# Fitting a nanobody to a redox-active protein

The surface this nanobody covers is made of helices and a neighbouring proline-rich loop. One helix presents a glutamine and a tryptophan, while another offers a serine, a leucine and acidic side chains. The target is a redox-active protein from an unclassified member of the Bacteroidota.

Target sequence: MELFVADRVQEYAWKQDLNCAQTTLLVLSEKFKIELNSQIIDGSSGLNGAGQYQAQCGLVEGALIFMGIYLRSQQKEKLEIQNICKSYAQNFESKFGSLSCSRLRPNGFNLTDPPHLCSDLTEQTLLFAIDFISTY

Starting nanobody: QVQLQESGGGLVQAGGSLRLSCAASGSILSRYNTTWYRQAPGKQREWVATMSKLGTVYYASSVEGRFTLSRDNAKNTVYLQMNSLKPEDTAVYYCNLYKYRESYWGQGTQVTVSS

Folding the sequences together gives this model.
Amino acid sequence: MELFVADRVQEYAWKQDLNCAQTTLLVLSEKFKIELNSQIIDGSSGLNGAGQYQAQCGLVEGALIFMGIYLRSQQKEKLEIQNICKSYAQNFESKFGSLSCSRLRPNGFNLTDPPHLCSDLTEQTLLFAIDFISTY
Amino acid sequence: QVQLQESGGGLVQAGGSLRLSCAASGSILSRYNTTWYRQAPGKQREWVATMSKLGTVYYASSVEGRFTLSRDNAKNTVYLQMNSLKPEDTAVYYCNLYKYRESYWGQGTQVTVSS
Repeated sequence: MELFVADRVQEYAWKQDLNCAQTTLLVLSEKFKIELNSQIIDGSSGLNGAGQYQAQCGLVEGALIFMGIYLRSQQKEKLEIQNICKSYAQNFESKFGSLSCSRLRPNGFNLTDPPHLCSDLTEQTLLFAIDFISTY
Repeated sequence: QVQLQESGGGLVQAGGSLRLSCAASGSILSRYNTTWYRQAPGKQREWVATMSKLGTVYYASSVEGRFTLSRDNAKNTVYLQMNSLKPEDTAVYYCNLYKYRESYWGQGTQVTVSS
């Protein structure tokens, strides 16, 4: 699983220059064999901390979007999906310390930072997300 | 604990070349993303070139086409080949190894480009 996640993050983030939310969505779609509509990927283009405003992390946003799609495909009801997503957010915060992009990223967003500083965090959060989602 | 040693800096005339080295303790380069930063007097430290642990490289626009980032995992060393140097490339150059919650820096090596 670690080699799969590292290879796919390399492909989507580093080679295709996709953001953390887009990368998360695509890796999860491959793992759980869910075909995503292209508008989902387009619509997540600004979910990298709200366009780097340092808001909620795209690693959280991408997973929440995917879980909505995946759990609905299993015919779970809206309230149950919301409770599962709440549990995901609580467990994510406990494990990684924050839901905020500014706190998860070592030095925030600066024009002097290289691209893809979050790629290793993306791998760690994807391993966590896969484990969490696999229980449903 | 990871220790980094930069070398290869010096004084060079505009249009010249230098090759910087960053030697890391242990066989660790394939586990970290590597970034060269530079800092000129009175300016913020800025990234120059970055390589993923799996070898994909990006360059800052100011150096793309002039600088080449490579590594030798057997020697546990990262190289920055700097060609067509300009006075504005004058800075202290720092090597950084990074992964989630782990960041290691060298002491820096001075590059001075005279006009």

Numbering runs sequentially along each chain, without an antibody scheme. The binder's CDR2 loop covers target Gln10 and Trp14, CDR1 reaches Ser119, and CDR3 lies around Asp120. Its framework meets the target's loop from Thr112 to Pro115.

All structures and binding changes here come from computer prediction, and none is measured. Each step mutates the parent sequence, meaning the best design so far, and is compared with it. Mutations carry forward only when predicted binding improves.

## CDR3 and the patch around target Asp120

Q: What happens with leucine in place of the binder's Tyr100?

A: Predicted binding is weaker. The tyrosine rests against target Phe96, Asp120 and Leu121, and its backbone hydrogen-bonds to Asp120. Leucine touches Asp120, Leu121 and Gln124 but loses Phe96 and that bond. Binder Lys99 also leaves Asp120, although binder Asn33 gains a hydrogen bond to it. The shorter side chain may seat the loop less well.

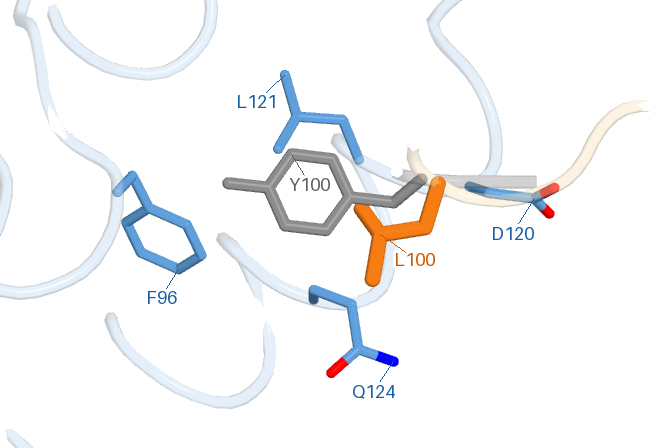
Leucine (orange) in place of Tyr100 (gray), with target Phe96, Asp120, Leu121 and Gln124 in blue. Dashes in these pictures mark polar contacts in a single prediction; the text goes by what most predictions agree on, which may be fewer bonds.

Q: What about asparagine in place of Tyr98?

A: The modelled interaction is about as strong as before, and the parent sequence stays. Tyrosine leans on target Leu117, which asparagine only grazes, and binder Lys53 loses its salt bridge to target Asp120. Neither contact seems essential.

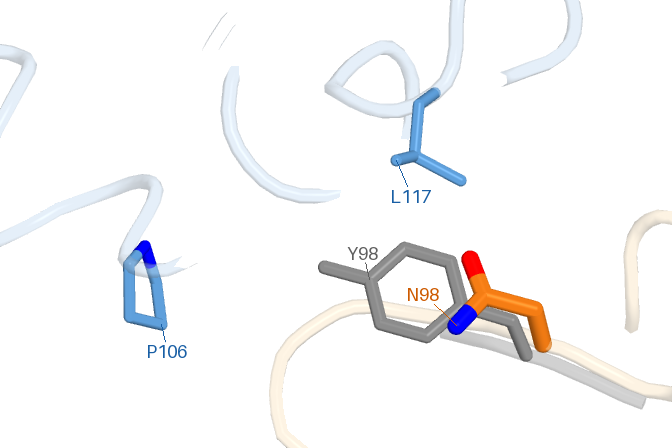
Asparagine in place of Tyr98, near target Pro106 and Leu117.

Q: How does phenylalanine fare in place of Tyr100?

A: Predicted binding hardly changes, so tyrosine remains. Phenylalanine stops resting against target Asp120 but keeps the backbone hydrogen bond to it, along with the Phe96 and Leu121 contacts. Set beside the leucine result, this suggests that the aromatic ring matters more than its hydroxyl.

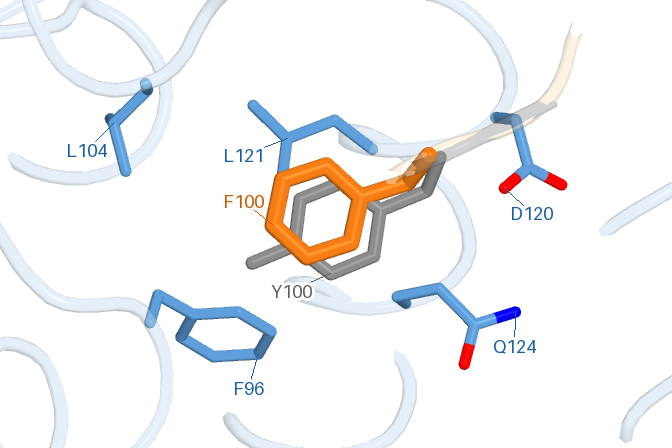
Phenylalanine in place of Tyr100, near target Phe96, Asp120 and Leu121.

## The CDR loops across the target's helices

Q: What does asparagine do in place of Thr56, in CDR2?

A: The nanobody is predicted to bind far more weakly. Threonine hydrogen-bonds to target Gln10 and lies against Trp14, whereas the variant cannot be placed reliably, leaving its contacts unknown. Asparagine is also polar, but it lacks the methyl group and branching near the backbone that may suit the tryptophan surface.

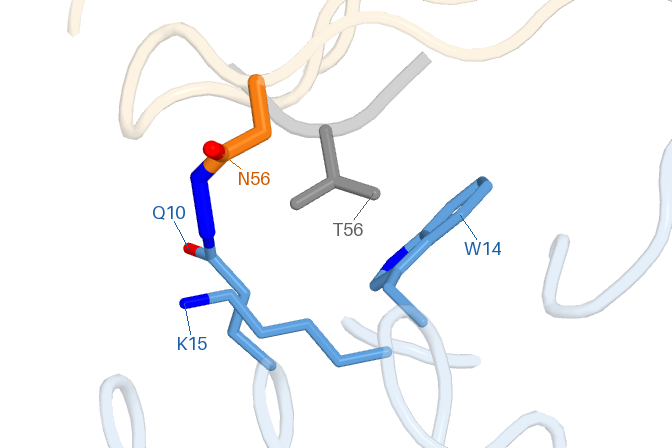
Asparagine in place of Thr56, near target Gln10, Trp14 and Lys15.

Q: What if CDR2 carries alanine in place of Thr50, arginine in place of Ser52 and glycine in place of Tyr58?

A: The modelled interaction gets much weaker, with no trustworthy bound arrangement. All three original residues touch target Trp14, and Thr50 and Tyr58 also meet the proline-rich loop. Alanine and glycine remove contact surface while arginine adds bulk, and any of these could be responsible.

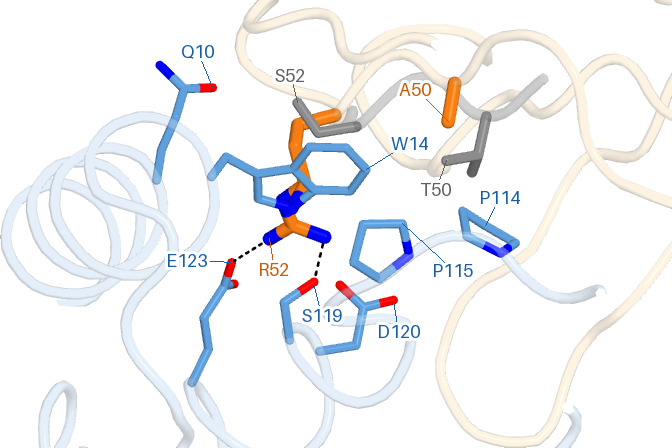
Arginine in place of Ser52 and alanine in place of Thr50, near target Gln10, Trp14, Pro114 and Pro115.

Q: What follows from threonine in place of Asn33, proline in place of Gly55 and histidine in place of Tyr100?

A: This combination, spanning all three CDRs, is predicted to impair binding severely. In the parent sequence, Asn33 hydrogen-bonds to target Ser119, Gly55 skims Gln10, and Tyr100 covers Phe96 and Leu121. The variant's placement is uncertain. Proline might strain CDR2, or histidine might be too polar for its patch, but the effects cannot be separated.

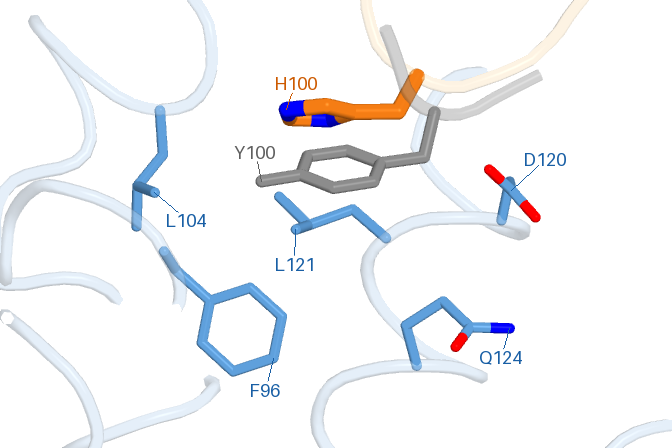
Histidine in place of Tyr100, near target Phe96, Asp120 and Leu121.

Q: How about tryptophan in place of Ser52, glutamate in place of Leu54 and tryptophan in place of Tyr98?

A: Predicted binding is far weaker, and the new contacts are unclear. Ser52 normally hydrogen-bonds to target Gln10 beside Trp14, Leu54 rests on Gln10, and Tyr98 meets Leu117. A large ring may not fit the serine's space, though the other mutations could contribute.

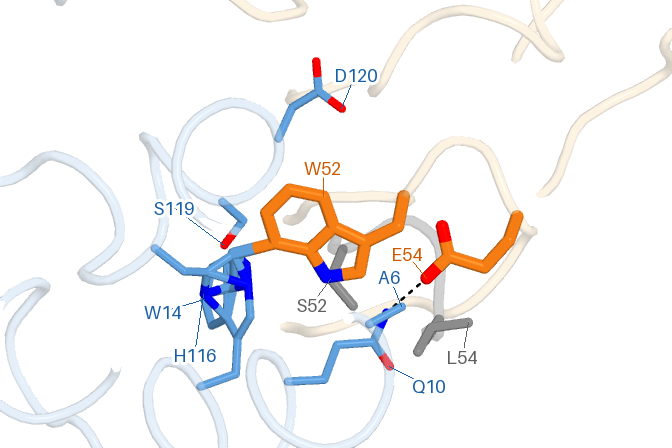
Tryptophan in place of Ser52 and glutamate in place of Leu54, near target Ala6, Gln10 and Trp14.

Q: What comes of tyrosine in place of Ser52 and leucine in place of Lys53?

A: The variant is predicted to bind much more weakly, and no dependable complex emerges. Lys53 forms salt bridges with target Asp120 and Glu123, which uncharged leucine cannot reproduce. Tyrosine may also crowd target Gln10 and Trp14, where serine fits.

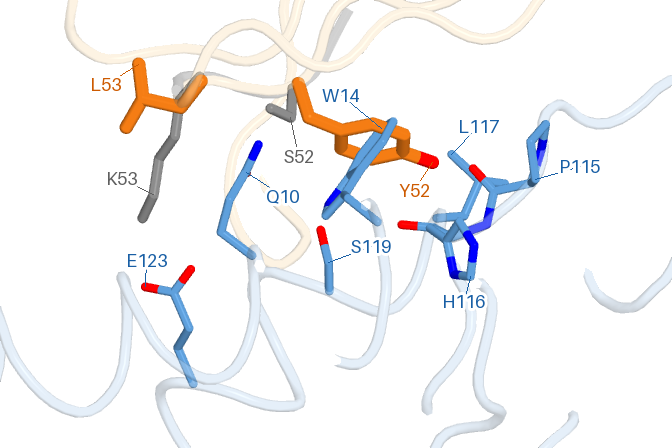
Tyrosine in place of Ser52 and leucine in place of Lys53, overlaid on the parent's pose near target Gln10, Trp14 and Glu123.

Q: What happens with asparagine in place of Ser52, glutamate in place of Lys53 and serine in place of Thr56?

A: The modelled interaction gets far weaker, and its geometry is unresolved. Both hydrogen-bonding partners of target Gln10 change, and glutamate would put a negative charge where lysine pairs with target Asp120 and Glu123. Repulsion is plausible, but this step does not isolate it.

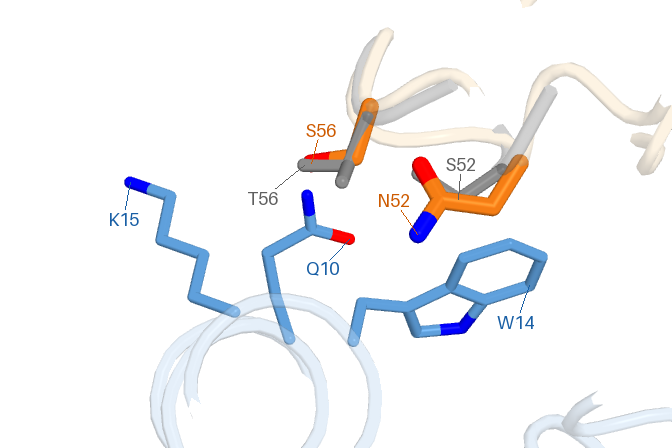
Asparagine in place of Ser52 and serine in place of Thr56, overlaid on the parent's pose near target Gln10, Trp14 and Lys15.

Q: What about tyrosine in place of Thr50, histidine in place of Lys99 and valine in place of Tyr100?

A: Together they are predicted to impair binding greatly, leaving the binder's position in doubt. Thr50 nestles among target Trp14, Pro114 and Pro115, while Lys99 and Tyr100 meet Asp120. Crowding at position 50 and loss of the ring at 100 are both possible causes.

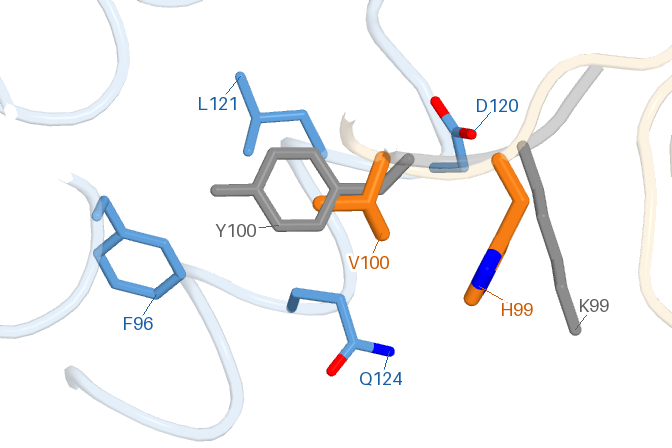
Valine in place of Tyr100 and histidine in place of Lys99, near target Phe96, Asp120 and Leu121.

Q: How does CDR2 respond to leucine in place of Ser52, asparagine in place of Thr56 and methionine in place of Tyr58?

A: Predicted binding is much weaker, with no reliable structure to inspect. The original residues surround target Trp14 and hydrogen-bond to its backbone or to Gln10. Asparagine at 56 causes a large predicted loss alone, so this says little about the other two.

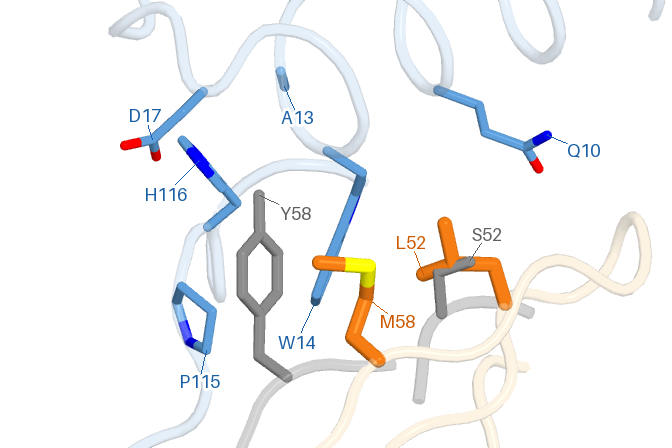
Methionine in place of Tyr58 and leucine in place of Ser52, near target Gln10, Trp14 and Pro115.

Q: What follows from glycine in place of Leu54 and valine in place of Thr56?

A: The modelled interaction gets stronger, and both mutations enter the parent sequence. Valine gives up threonine's hydrogen bond to target Gln10 but lies against both Trp14 and Lys15. Gly54 hydrogen-bonds to Gln10 through its backbone, where leucine only made contact, and binder Tyr100 now reaches target Gln124. The pair may be complementary: valine offers threonine's shape in nonpolar form while glycine takes over the polar role.

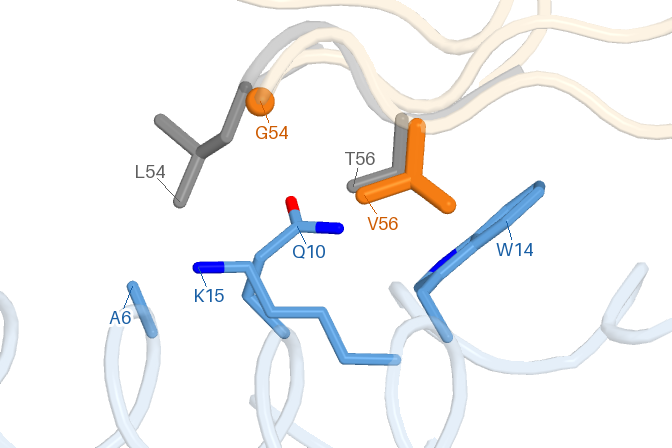
Valine in place of Thr56 and glycine in place of Leu54, near target Gln10, Trp14 and Lys15.

Q: What comes of isoleucine in place of Val57, tryptophan in place of Tyr58 and glycine in place of CDR3's Glu102?

A: The nanobody is predicted to bind more tightly, and all three carry forward. Tryptophan keeps tyrosine's hydrogen bond to the target's Trp14 backbone and its contacts with Trp14, Asp17 and Pro115, but loses His116. Positions 57 and 102 make no lasting target contact before or after.

Elsewhere, binder Asn33 gains contact with target Trp14, Lys53 loses its salt bridge to target Asp120, and Tyr100 leaves target Gln124. These shifts do not clearly explain the gain, and no single mutation can claim it.

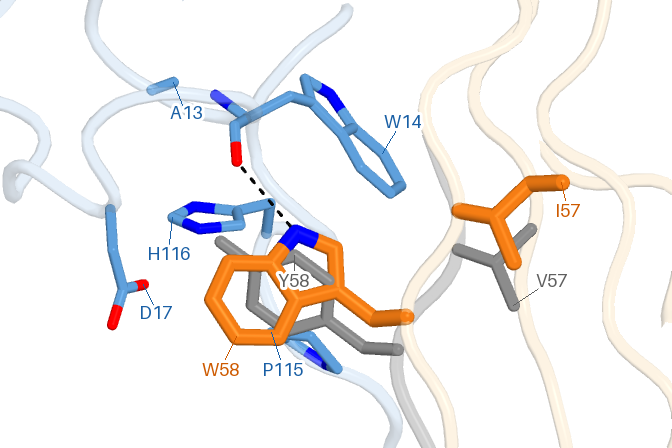
Tryptophan in place of Tyr58 and isoleucine in place of Val57, near target Trp14, Asp17 and Pro115.

Q: What does arginine in place of Ser52 do by itself?

A: It is predicted to impair binding severely. Serine sits between target Gln10 and Trp14, whereas the arginine variant finds no convincing placement. As a lone mutation, it offers the clearest evidence that this site may not accommodate a long, charged side chain.

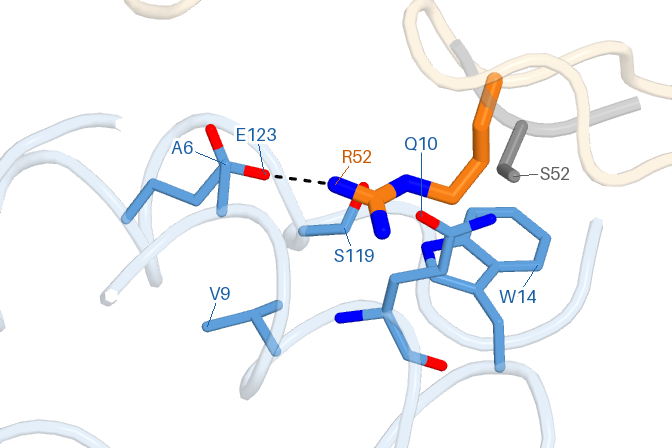
Arginine in place of Ser52, near target Gln10, Trp14, Ser119 and Glu123.

## CDR1 and CDR2 around target Trp14

Q: How does aspartate fare in place of Asn33, in CDR1?

A: Predicted binding is stronger, and Asp33 joins the parent sequence. Both residues touch target Trp14 and hydrogen-bond to Ser119, so the contacts alone do not explain the difference. A charged carboxylate may be the better acceptor for the serine's hydroxyl.

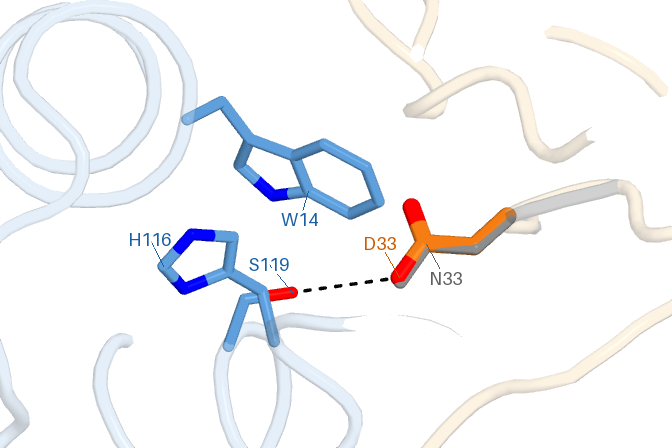
Aspartate in place of Asn33, near target Trp14, His116 and Ser119.

Q: What about asparagine in place of Ser52 and serine in place of Gly55?

A: The modelled interaction gets weaker. Asparagine preserves the bond to target Gln10 and the contact with Trp14, and position 55 still only brushes Gln10. Binder Val56 now touches that glutamine, but Gly54 loses its backbone hydrogen bond to it. Either mutation could be reshaping the CDR2 turn.

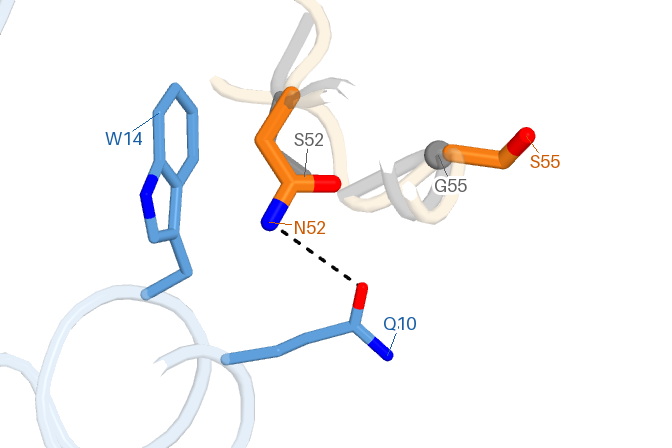
Asparagine in place of Ser52 and serine in place of Gly55, near target Gln10 and Trp14.

Q: What happens with valine in place of Asp33 and histidine in place of Gly54?

A: This variant is predicted to bind more weakly. Valine still touches target Trp14 but loses the hydrogen bond to Ser119. Histidine contacts and hydrogen-bonds to target Gln10, replacing glycine's backbone bond, and binder Val56 also meets Gln10.

Along the target's loop, binder Tyr37 and Arg45 gain hydrogen bonds to Asp113 and Thr112, respectively. Binder Trp47 loses its packing against Thr112 and its bond to the Asp113 backbone, and Thr50 leaves target Pro115. The missing Ser119 bond is one plausible cause among several.

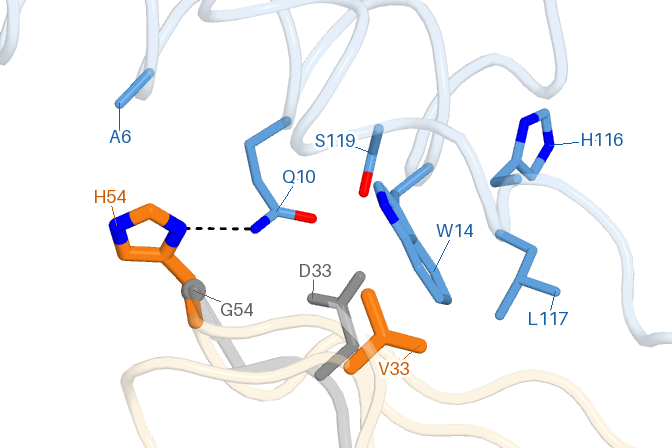
Valine in place of Asp33 and histidine in place of Gly54, near target Gln10, Trp14 and Ser119.

Q: What does isoleucine do in place of Val56?

A: Predicted binding stays about level, so valine remains. Isoleucine keeps the contacts with target Trp14 and Lys15 and also reaches Gln10. There seems to be room for the extra carbon, but no clear benefit.

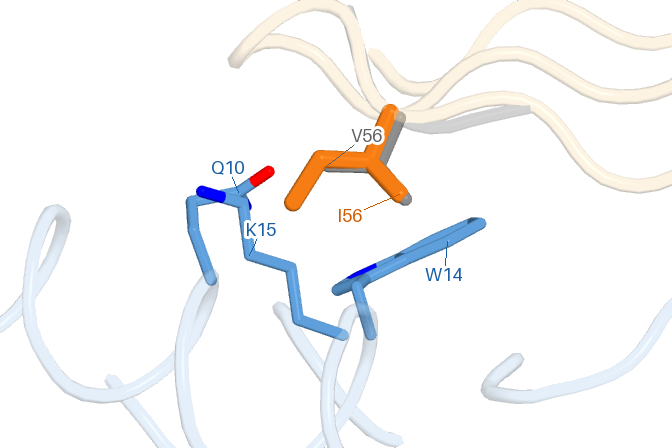
Isoleucine in place of Val56, near target Gln10, Trp14 and Lys15.

## The whole interface

The best design combines Asp33, Gly54, Val56, Ile57, Trp58 and Gly102. It is predicted to bind far more tightly than the starting nanobody, and its interface is modelled with confidence.

Final nanobody: QVQLQESGGGLVQAGGSLRLSCAASGSILSRYDTTWYRQAPGKQREWVATMSKGGVIWYASSVEGRFTLSRDNAKNTVYLQMNSLKPEDTAVYYCNLYKYRGSYWGQGTQVTVSS

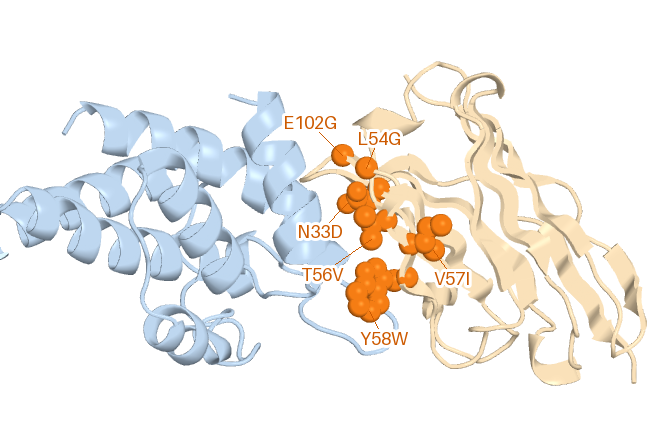
The final complex, with the target pale blue, the binder pale orange and side chains that differ from the start as orange spheres.

The predictions favor a close fit around target Trp14 and hydrogen bonds to Gln10 and Ser119. On the binder, that means a small, polar serine at 52, a branched, nonpolar valine or isoleucine at 56 alongside glycine at 54, and aspartate at 33. An aromatic residue at 58 spans target Trp14 and Pro115, though tryptophan's advantage there is never isolated.

At binder position 100, tyrosine or phenylalanine suits the patch around target Asp120 and Leu121, while position 98 looks more forgiving. Binder Lys53 pairs with target Glu123 and, in the final model, once again with Asp120. Framework Trp47, never mutated here, lies along the proline-rich loop with Thr50.

The predictions argue against arginine at 52, asparagine at 56 and leucine at 100. With less certainty, because the mutations come in groups, they also discourage other enlargements of Ser52, removing the positive charge at 53 or the ring at 58, and replacing Thr50 or Gly55.